Client: My target is a putative p-cresol methylhydroxylase subunit from Thauera, possibly just one domain of it: MMKKLLSVGTALMAALASGQIWAGGQTVVERGQAVFQEWCVSCHGIGPGHPGTQALDLRYQGALPGALEKRTDLTPEIVRAFVRNGISVMPFFRKVEISDAELDALGSYLSRSNPR

My starting design is a 91-residue minibinder: MKEIIEKLIEATKELEESNLKNFEEKKKEQSEILEKLKSAVKDEELYYGLDFIIKFLDGIDGSAKPLDKKKLRIFKEMLKRFLAILERREQ

In silico complex, binder last:
Amino acid sequence: MMKKLLSVGTALMAALASGQIWAGGQTVVERGQAVFQEWCVSCHGIGPGHPGTQALDLRYQGALPGALEKRTDLTPEIVRAFVRNGISVMPFFRKVEISDAELDALGSYLSRSNPR
Amino acid sequence: MKEIIEKLIEATKELEESNLKNFEEKKKEQSEILEKLKSAVKDEELYYGLDFIIKFLDGIDGSAKPLDKKKLRIFKEMLKRFLAILERREQ
Repeated sequence: MMKKLLSVGTALMAALASGQIWAGGQTVVERGQAVFQEWCVSCHGIGPGHPGTQALDLRYQGALPGALEKRTDLTPEIVRAFVRNGISVMPFFRKVEISDAELDALGSYLSRSNPR
Repeated sequence: MKEIIEKLIEATKELEESNLKNFEEKKKEQSEILEKLKSAVKDEELYYGLDFIIKFLDGIDGSAKPLDKKKLRIFKEMLKRFLAILERREQ
């Protein structure tokens, strides 16, 4: 009886240690993806019907992907600059719209695939 | 086209002040106007700029609060930036 309780406790502790990453809330990258889905994807999503992606595809002529999610050279600093300042028709976003924490998360999401 | 964009900006300010009263009807009206403008434009930059604005407007959900008021400010800013592009081209 006591050996069975120790075996269950040991397995539970090992499972808790292994699942520590899974027991938390969203990762920063997952939060950044949610920000992208709410504010960015309509214009910058992958595939047809996304005018930001289409405009960048035209500008880049195949040298870079137009879809921001496929880029490997965006830094959090570059993402912050565009989000806070806008460019052309792309608006700037205030902190009450996209908070600094959300913007940091967005930057982490869009830089996730960068080489290192 | 400039006068129409100015009227859309003013209509958006009124919608903000009305707490989104009749939002879906007003959204449809503005979308139809923007689509007509887009269909009349031959310039590729202006065409994609209008399509950018239309796609953002289409994504604003009138049942979600207070997030849609923030998105309405963003839509208004896009219209103002488009107006600035039109004004530069006339100089």

How does it sit on the target?

Consultant: It docks through its third and fourth helices. On helix 3, the binder's Phe52 rests against the target's Cys43, Pro51, Gly52, Val89 and Met90, while Glu44 and Tyr48 lean on the target's Leu58. Helix 4 runs past the target's Trp39 and along a loop spanning Gly86 to Glu97. The binder's Ile74 and Met78 supply nonpolar packing there, and Lys70, Arg73 and Arg81 hydrogen-bond to the target's backbone.

These structures and all effects on binding come from a prediction model, so they are presumably reasonable guesses, but none is measured. Each candidate is compared with the working design, the best one so far.

Client: What does Lys55Tyr do on helix 3?

Consultant: It is predicted to be harmless. The lysine lies against the target's Pro51, and tyrosine keeps that contact while also reaching Gly49. The extra surface brings no evident gain, so Lys55 stays.

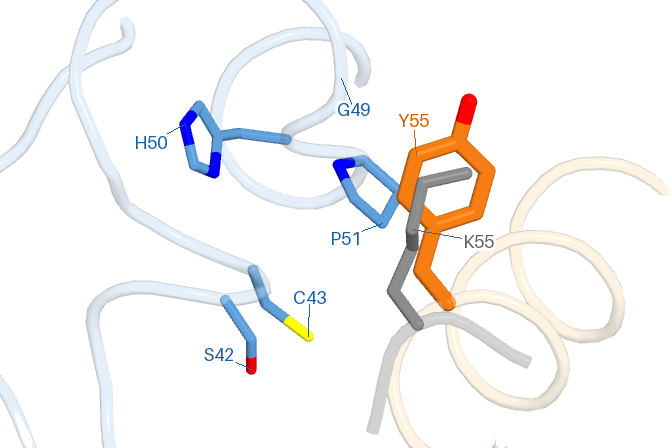
Lys55Tyr beside the target's Ser42, Cys43, Gly49, His50 and Pro51, with the old side chain gray, the new one orange and target residues blue. Throughout, dashed lines are the polar contacts of just the one model drawn; a bond that most other predictions lack is treated as absent in the text.

Client: And Glu45Asn, on the same helix?

Consultant: The prediction is that it is harmless. Glutamate only grazes the target's Ser88, and the shorter asparagine has no lasting contact, so there seems little to lose. Glu45 remains.

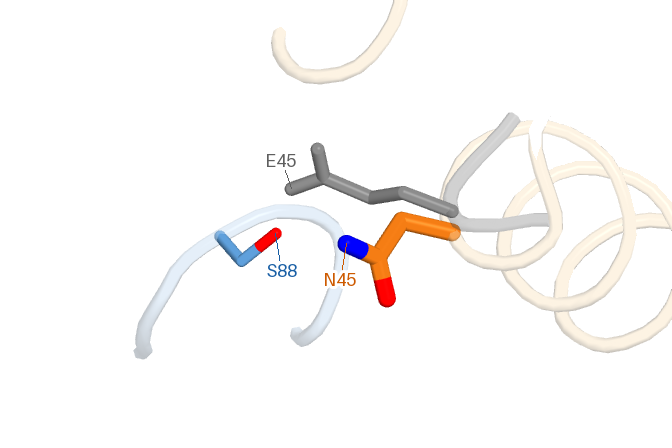
Glu45Asn near the target's Ser88.

Client: What about reversing a charge on helix 4 with Arg73Glu?

Consultant: That is predicted to be harmless too. Arginine forms a salt bridge with the target's Glu97, hydrogen-bonds to the backbone of Phe92 and packs near the like-charged Arg94. Glutamate gives all this up, and the binder's Glu77 comes away from the target's Pro91. Perhaps repulsion from Arg94 offsets what arginine offers, though the contacts don't settle it. We keep Arg73.

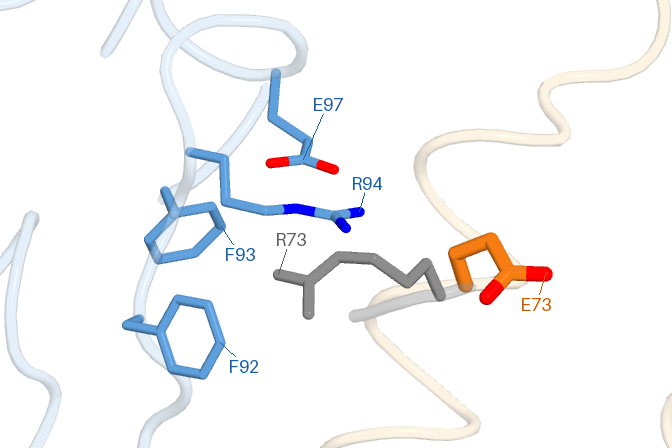
Arg73Glu with the target's Phe92, Phe93, Arg94 and Glu97.

Client: How does Lys71Arg fare, also on helix 4?

Consultant: It comes out as harmless in the prediction. Both long, positive side chains lie against the target's Trp39. Arginine adds a hydrogen bond to the backbone of Glu38 without apparent benefit, and the change is not adopted.

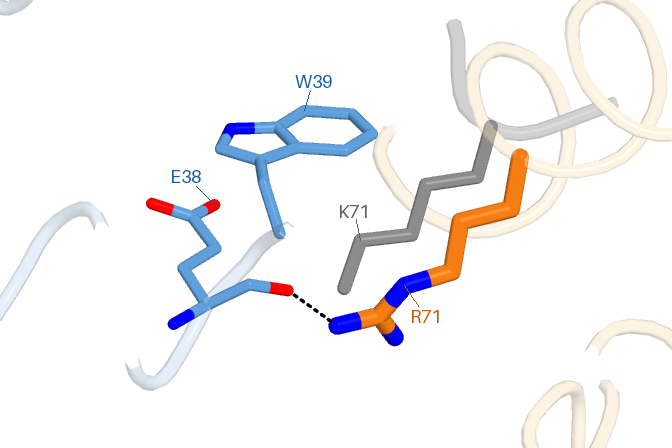
Lys71Arg beside the target's Glu38 and Trp39.

Client: And Glu77Gln, further along that helix?

Consultant: This change is predicted to be helpful. Glutamine packs against the target's Pro91 and Phe92 as glutamate does, and adds a hydrogen bond to the backbone of Phe92, although the binder's Arg81 loses touch with Pro91. A neutral amide can donate a hydrogen bond, which a charged carboxylate cannot, and it probably sits more comfortably by these nonpolar rings. Gln77 enters the working design.

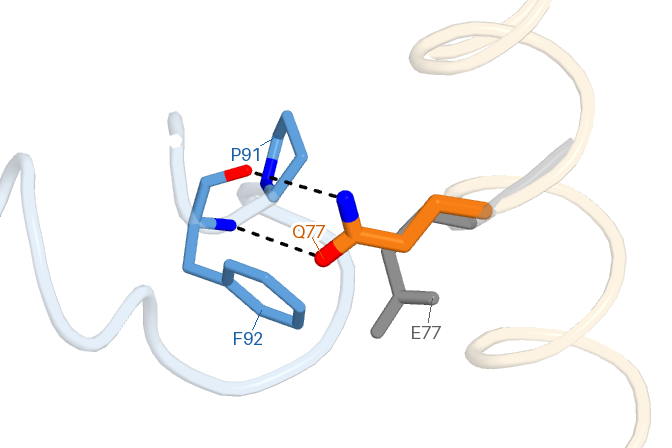
Glu77Gln against the target's Pro91 and Phe92.

Client: What happens with Lys55Ala+Phe56Leu+Gln77Asp, across both helices?

Consultant: Together they are predicted to be harmful. Ala55 still touches the target's Pro51, but Leu56 loses the phenylalanine's contact with Trp39. Asp77 keeps only the packing on Phe92, giving up Pro91 and the backbone hydrogen bond. The binder's Phe52 also trades the target's Met90 for Ala55. A short, charged residue at 77 is a plausible cause, but this candidate cannot separate the three changes, and none is kept.

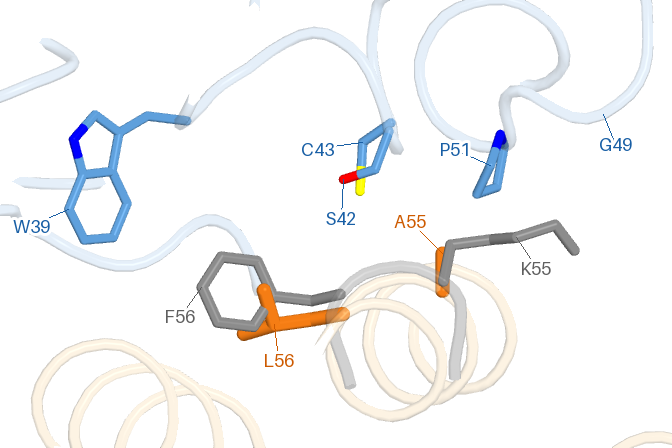
The Lys55Ala+Phe56Leu changes with the target's Trp39, Ser42, Cys43, Gly49 and Pro51.

Client: What about Lys70Phe on helix 4?

Consultant: It should be harmless, by the prediction. Phenylalanine keeps the packing against the target's Val96 and Glu97 but drops lysine's hydrogen bond to the Val96 backbone, suggesting that bond is dispensable. Elsewhere, the binder's Leu67 meets the target's Trp39 and Tyr48 leaves its Leu58. Lys70 stays.

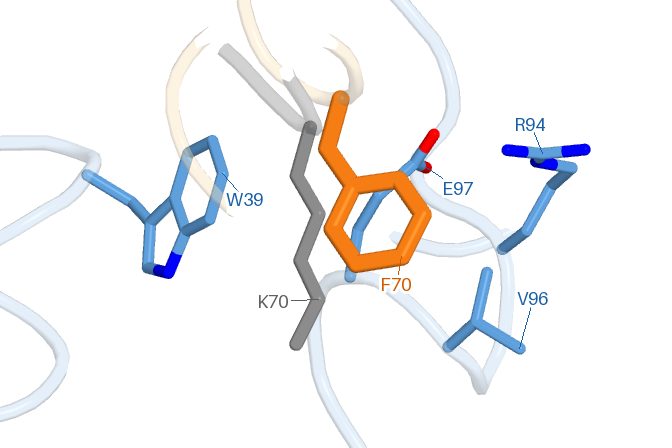
Lys70Phe near the target's Trp39, Arg94, Val96 and Glu97.

Client: And Arg81His, later in that helix?

Consultant: That one is predicted to be harmful. In the working design, arginine lies on the target's Val89 and hydrogen-bonds to the backbone of Ser88 and Met90. Histidine merely rests against Phe92, and probably lacks the reach and spread of donors to hold the loop the same way. The binder's Leu67 gains contact with the target's Trp39, while Phe52 loses Met90. Arg81 is retained.

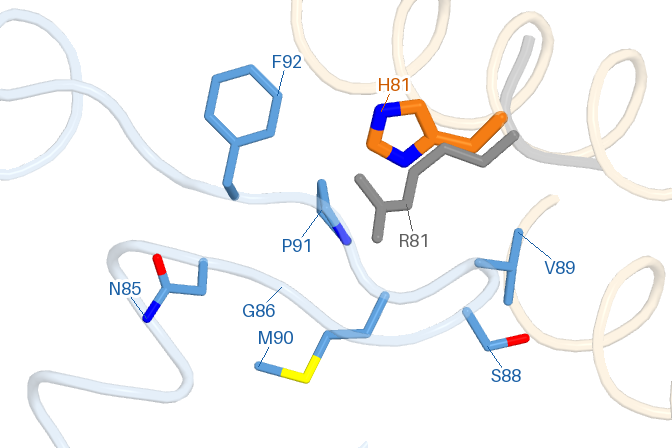
Arg81His with the target's Asn85, Gly86 and Ser88 through Phe92.

Client: What does Gln77Leu do?

Consultant: The prediction marks it as harmful. Leucine touches the target's Pro91 but loses both the packing and the hydrogen bond at Phe92, so being nonpolar seems insufficient here. Other contacts shift too: the binder's Lys70 swaps its bond to the target's Val96 for a salt bridge with Glu38, Arg81 regains Pro91, and Tyr48 and Phe52 each lose packing. We keep Gln77.

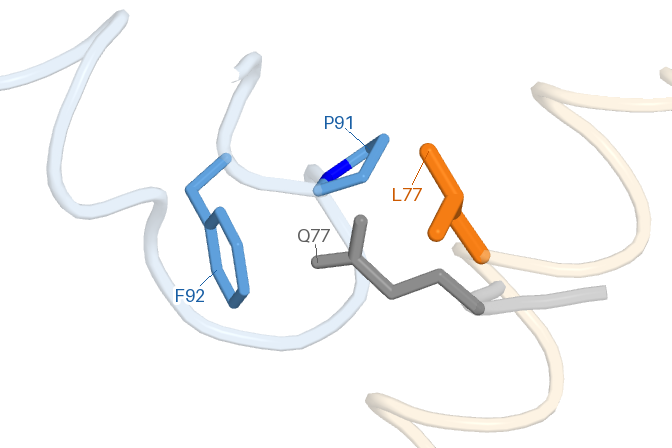
Gln77Leu beside the target's Pro91 and Phe92.

Client: How about Phe56Ile on helix 3?

Consultant: It is predicted to be harmless. Phenylalanine packs against the target's Trp39, whereas isoleucine just brushes Ser42. The aromatic pairing therefore appears optional, which hints that losing it is not the main trouble in the earlier triple change. Phe56 stays.

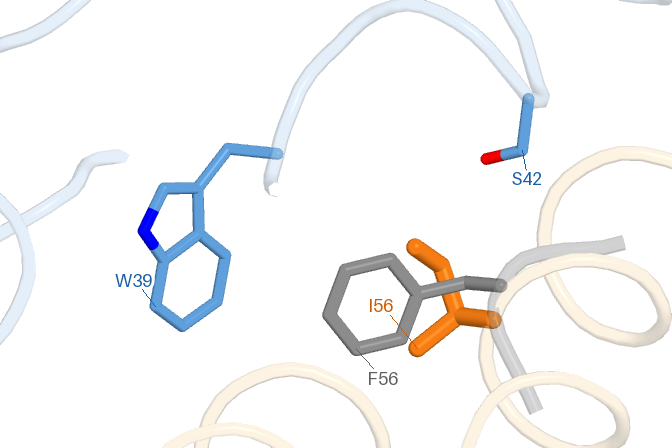
Phe56Ile near the target's Trp39 and Ser42.

Client: And Arg73Tyr?

Consultant: Harmless is the prediction here as well. Tyrosine replaces the salt bridge to the target's Glu97 with packing there and hydrogen bonds to both Arg94 and Glu97. Its neutral hydroxyl can donate and accept, which suits neighbors of opposite charge. Among other shifts, the binder's Lys70 turns from the target's Val96 to Glu38, and Lys71 leaves Trp39. With no net gain, Arg73 remains.

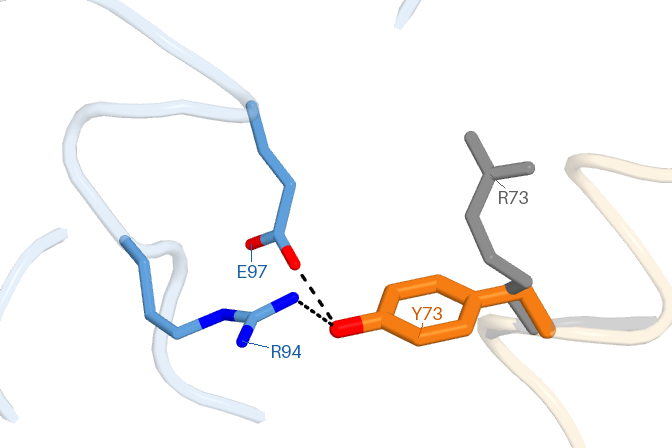
Arg73Tyr with the target's Arg94 and Glu97, the old binder laid onto the new pose.

Client: What about Gln77Pro?

Consultant: Proline is predicted to be harmful. Glutamine's contacts with the target's Pro91 and Phe92 vanish with nothing steady in their place, and the binder's Tyr48 leaves the target's Leu58. Proline also lacks the backbone NH that a helix relies on, so it may distort helix 4. The change is set aside.

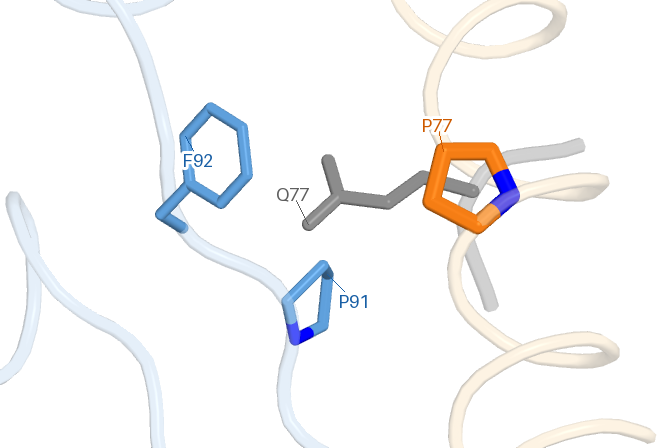
Gln77Pro near the target's Pro91 and Phe92.

Client: And Gln77Trp?

Consultant: This change is predicted to be harmless. Tryptophan gives up the contacts with the target's Phe92 but spreads over Pro91, Phe93 and Env97's side of the loop, touching Glu97 itself. Neighbors rearrange, with the binder's Ile74 reaching the target's Trp39 as Lys71 leaves it. The broad ring may make up for the missing hydrogen bond in a way leucine and proline cannot. It only matches glutamine, so Gln77 stays.

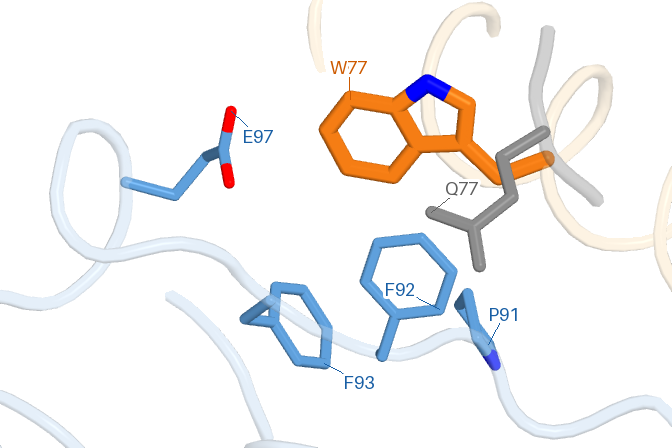
Gln77Trp against the target's Pro91, Phe92, Phe93 and Glu97.

Client: What does Leu67Lys do, near the start of helix 4?

Consultant: It is predicted to be helpful. Leucine has no steady partner in the working design, while lysine lies along the target's Glu38 and forms a salt bridge with it. A flexible positive side chain likely suits this acidic edge better than a nonpolar one. The binder's Lys55 also gains contact with the target's Ser42. Lys67 is carried forward.

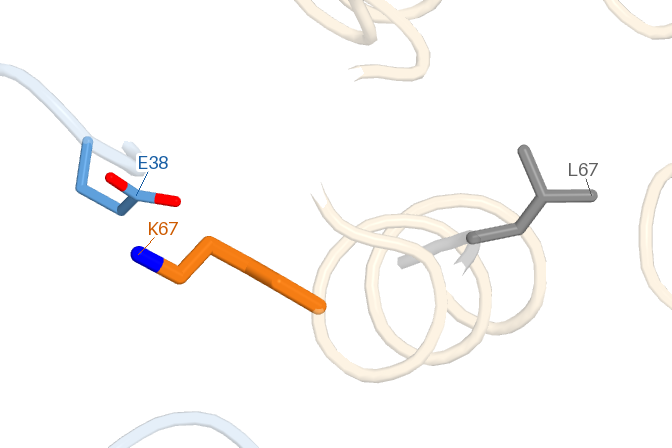
Leu67Lys beside the target's Glu38, the old binder laid onto the new pose.

Client: And Asp51Ser on helix 3?

Consultant: The prediction favors it as helpful. Aspartate and serine both touch the target's Pro51, so that contact alone doesn't explain the gain. A small, neutral group may be easier to place against the proline ring, and may free the binder's Lys55, which now touches the target's Cys43 and hydrogen-bonds to the Gly49 backbone instead of packing there. The binder's Phe52 loses the target's Met90 again, evidently a tolerable loss. Ser51 joins the working design.

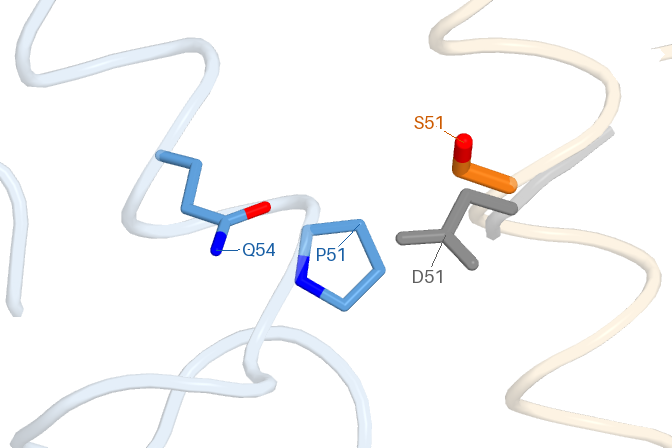
Asp51Ser with the target's Pro51 and Gln54.

Client: How does Lys70Leu fare?

Consultant: It is predicted to be harmless. Leucine exchanges the hydrogen bond to the target's Val96 backbone for packing against Val96 and Glu97. As with phenylalanine, nonpolar contact seems an even trade, and Lys70 stays.

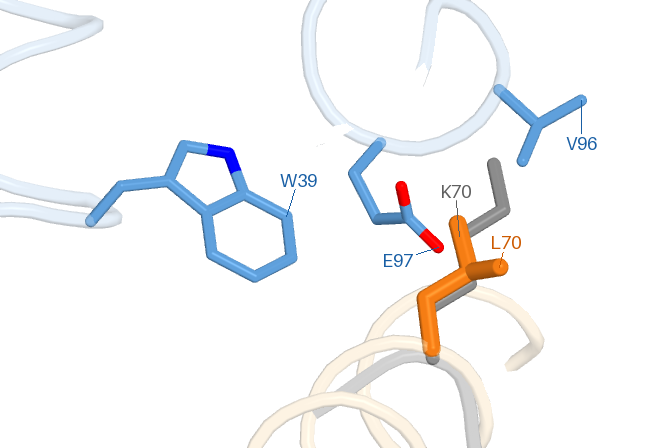
Lys70Leu near the target's Trp39, Val96 and Glu97.

Client: What about Lys36Glu+Phe52Met+Gly59Val, on helices 2 and 3?

Consultant: The combination is predicted to be helpful. Position 36 has no steady target contact before or after. Met52 keeps phenylalanine's packing against the target's Cys43, Pro51 and Gly52 but lets go of Ala55 and Val89. Val59 skims the target's Ser42, where glycine makes no lasting contact. Flexible methionine might fit better, or replacing glycine might steady helix 3, but the contacts offer no clear explanation and no single change can take the credit. All three are carried forward.

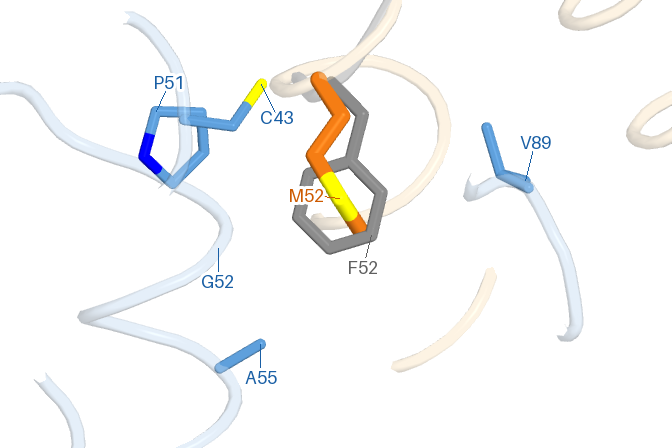
The Phe52Met change with the target's Cys43, Pro51, Gly52, Ala55 and Val89.

Client: And Lys55Ala on its own?

Consultant: Alone, it is predicted to be harmless. Alanine still touches the target's Ser42 and Pro51, losing the hydrogen bond to the Gly49 backbone. That bond thus seems an unlikely source of the gain from Asp51Ser. The result also points toward Gln77Asp in the harmful triple change, though the surrounding design now differs. Lys55 remains.

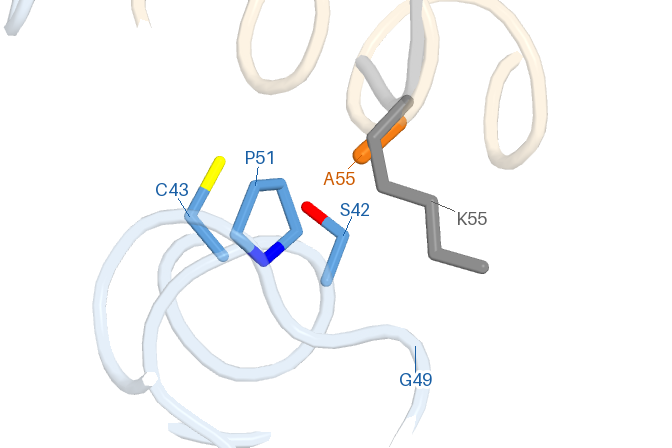
Lys55Ala beside the target's Ser42, Cys43, Gly49 and Pro51.

Client: Which design comes out best overall?

Consultant: The one carrying Lys36Glu+Asp51Ser+Phe52Met+Gly59Val+Leu67Lys+Glu77Gln. It is predicted to be far better than the start, with a confidently modelled interface. Its sequence is: MKEIIEKLIEATKELEESNLKNFEEKKKEQSEILEELKSAVKDEELYYGLSMIIKFLDVIDGSAKPKDKKKLRIFKQMLKRFLAILERREQ

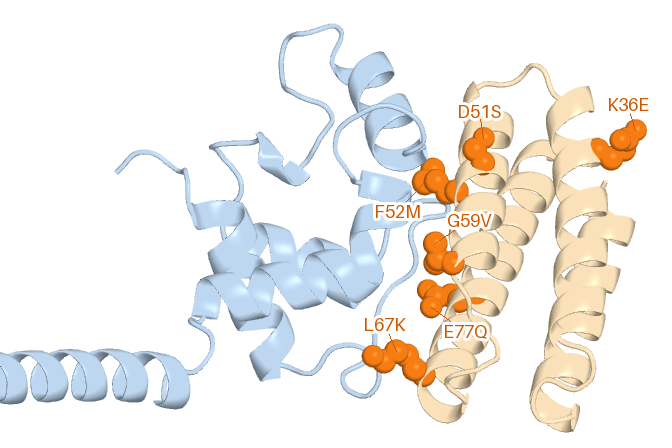
The final complex, with the target pale blue, the binder pale orange and side chains that differ from the start as orange spheres.

Client: So what does this target want from a binder?

Consultant: The predictions favor a helix that grips the backbone of the target's Ser88 to Phe92 stretch. That means a long hydrogen-bond donor at binder position 81, as arginine provides, and glutamine at 77, with tryptophan an equal alternative. Around them, the binder's Ile53, Ile74, Met78 and Phe82 cover the target's Val89, Pro91 and Phe93, although no candidate varies them.

They also favor a positive side chain at 67, facing the target's Glu38, and a small, neutral one at 51, against its Pro51. Methionine at 52 covers that patch too, but is supported only together with Glu36 and Val59. Binder positions 45, 55, 56, 70, 71 and 73 tolerate the alternatives tried, even where a hydrogen bond or salt bridge disappears.

The predictions argue against histidine at 81, aspartate at 51, and leucine, proline or an acidic side chain at 77, with aspartate there implicated only as part of a combination.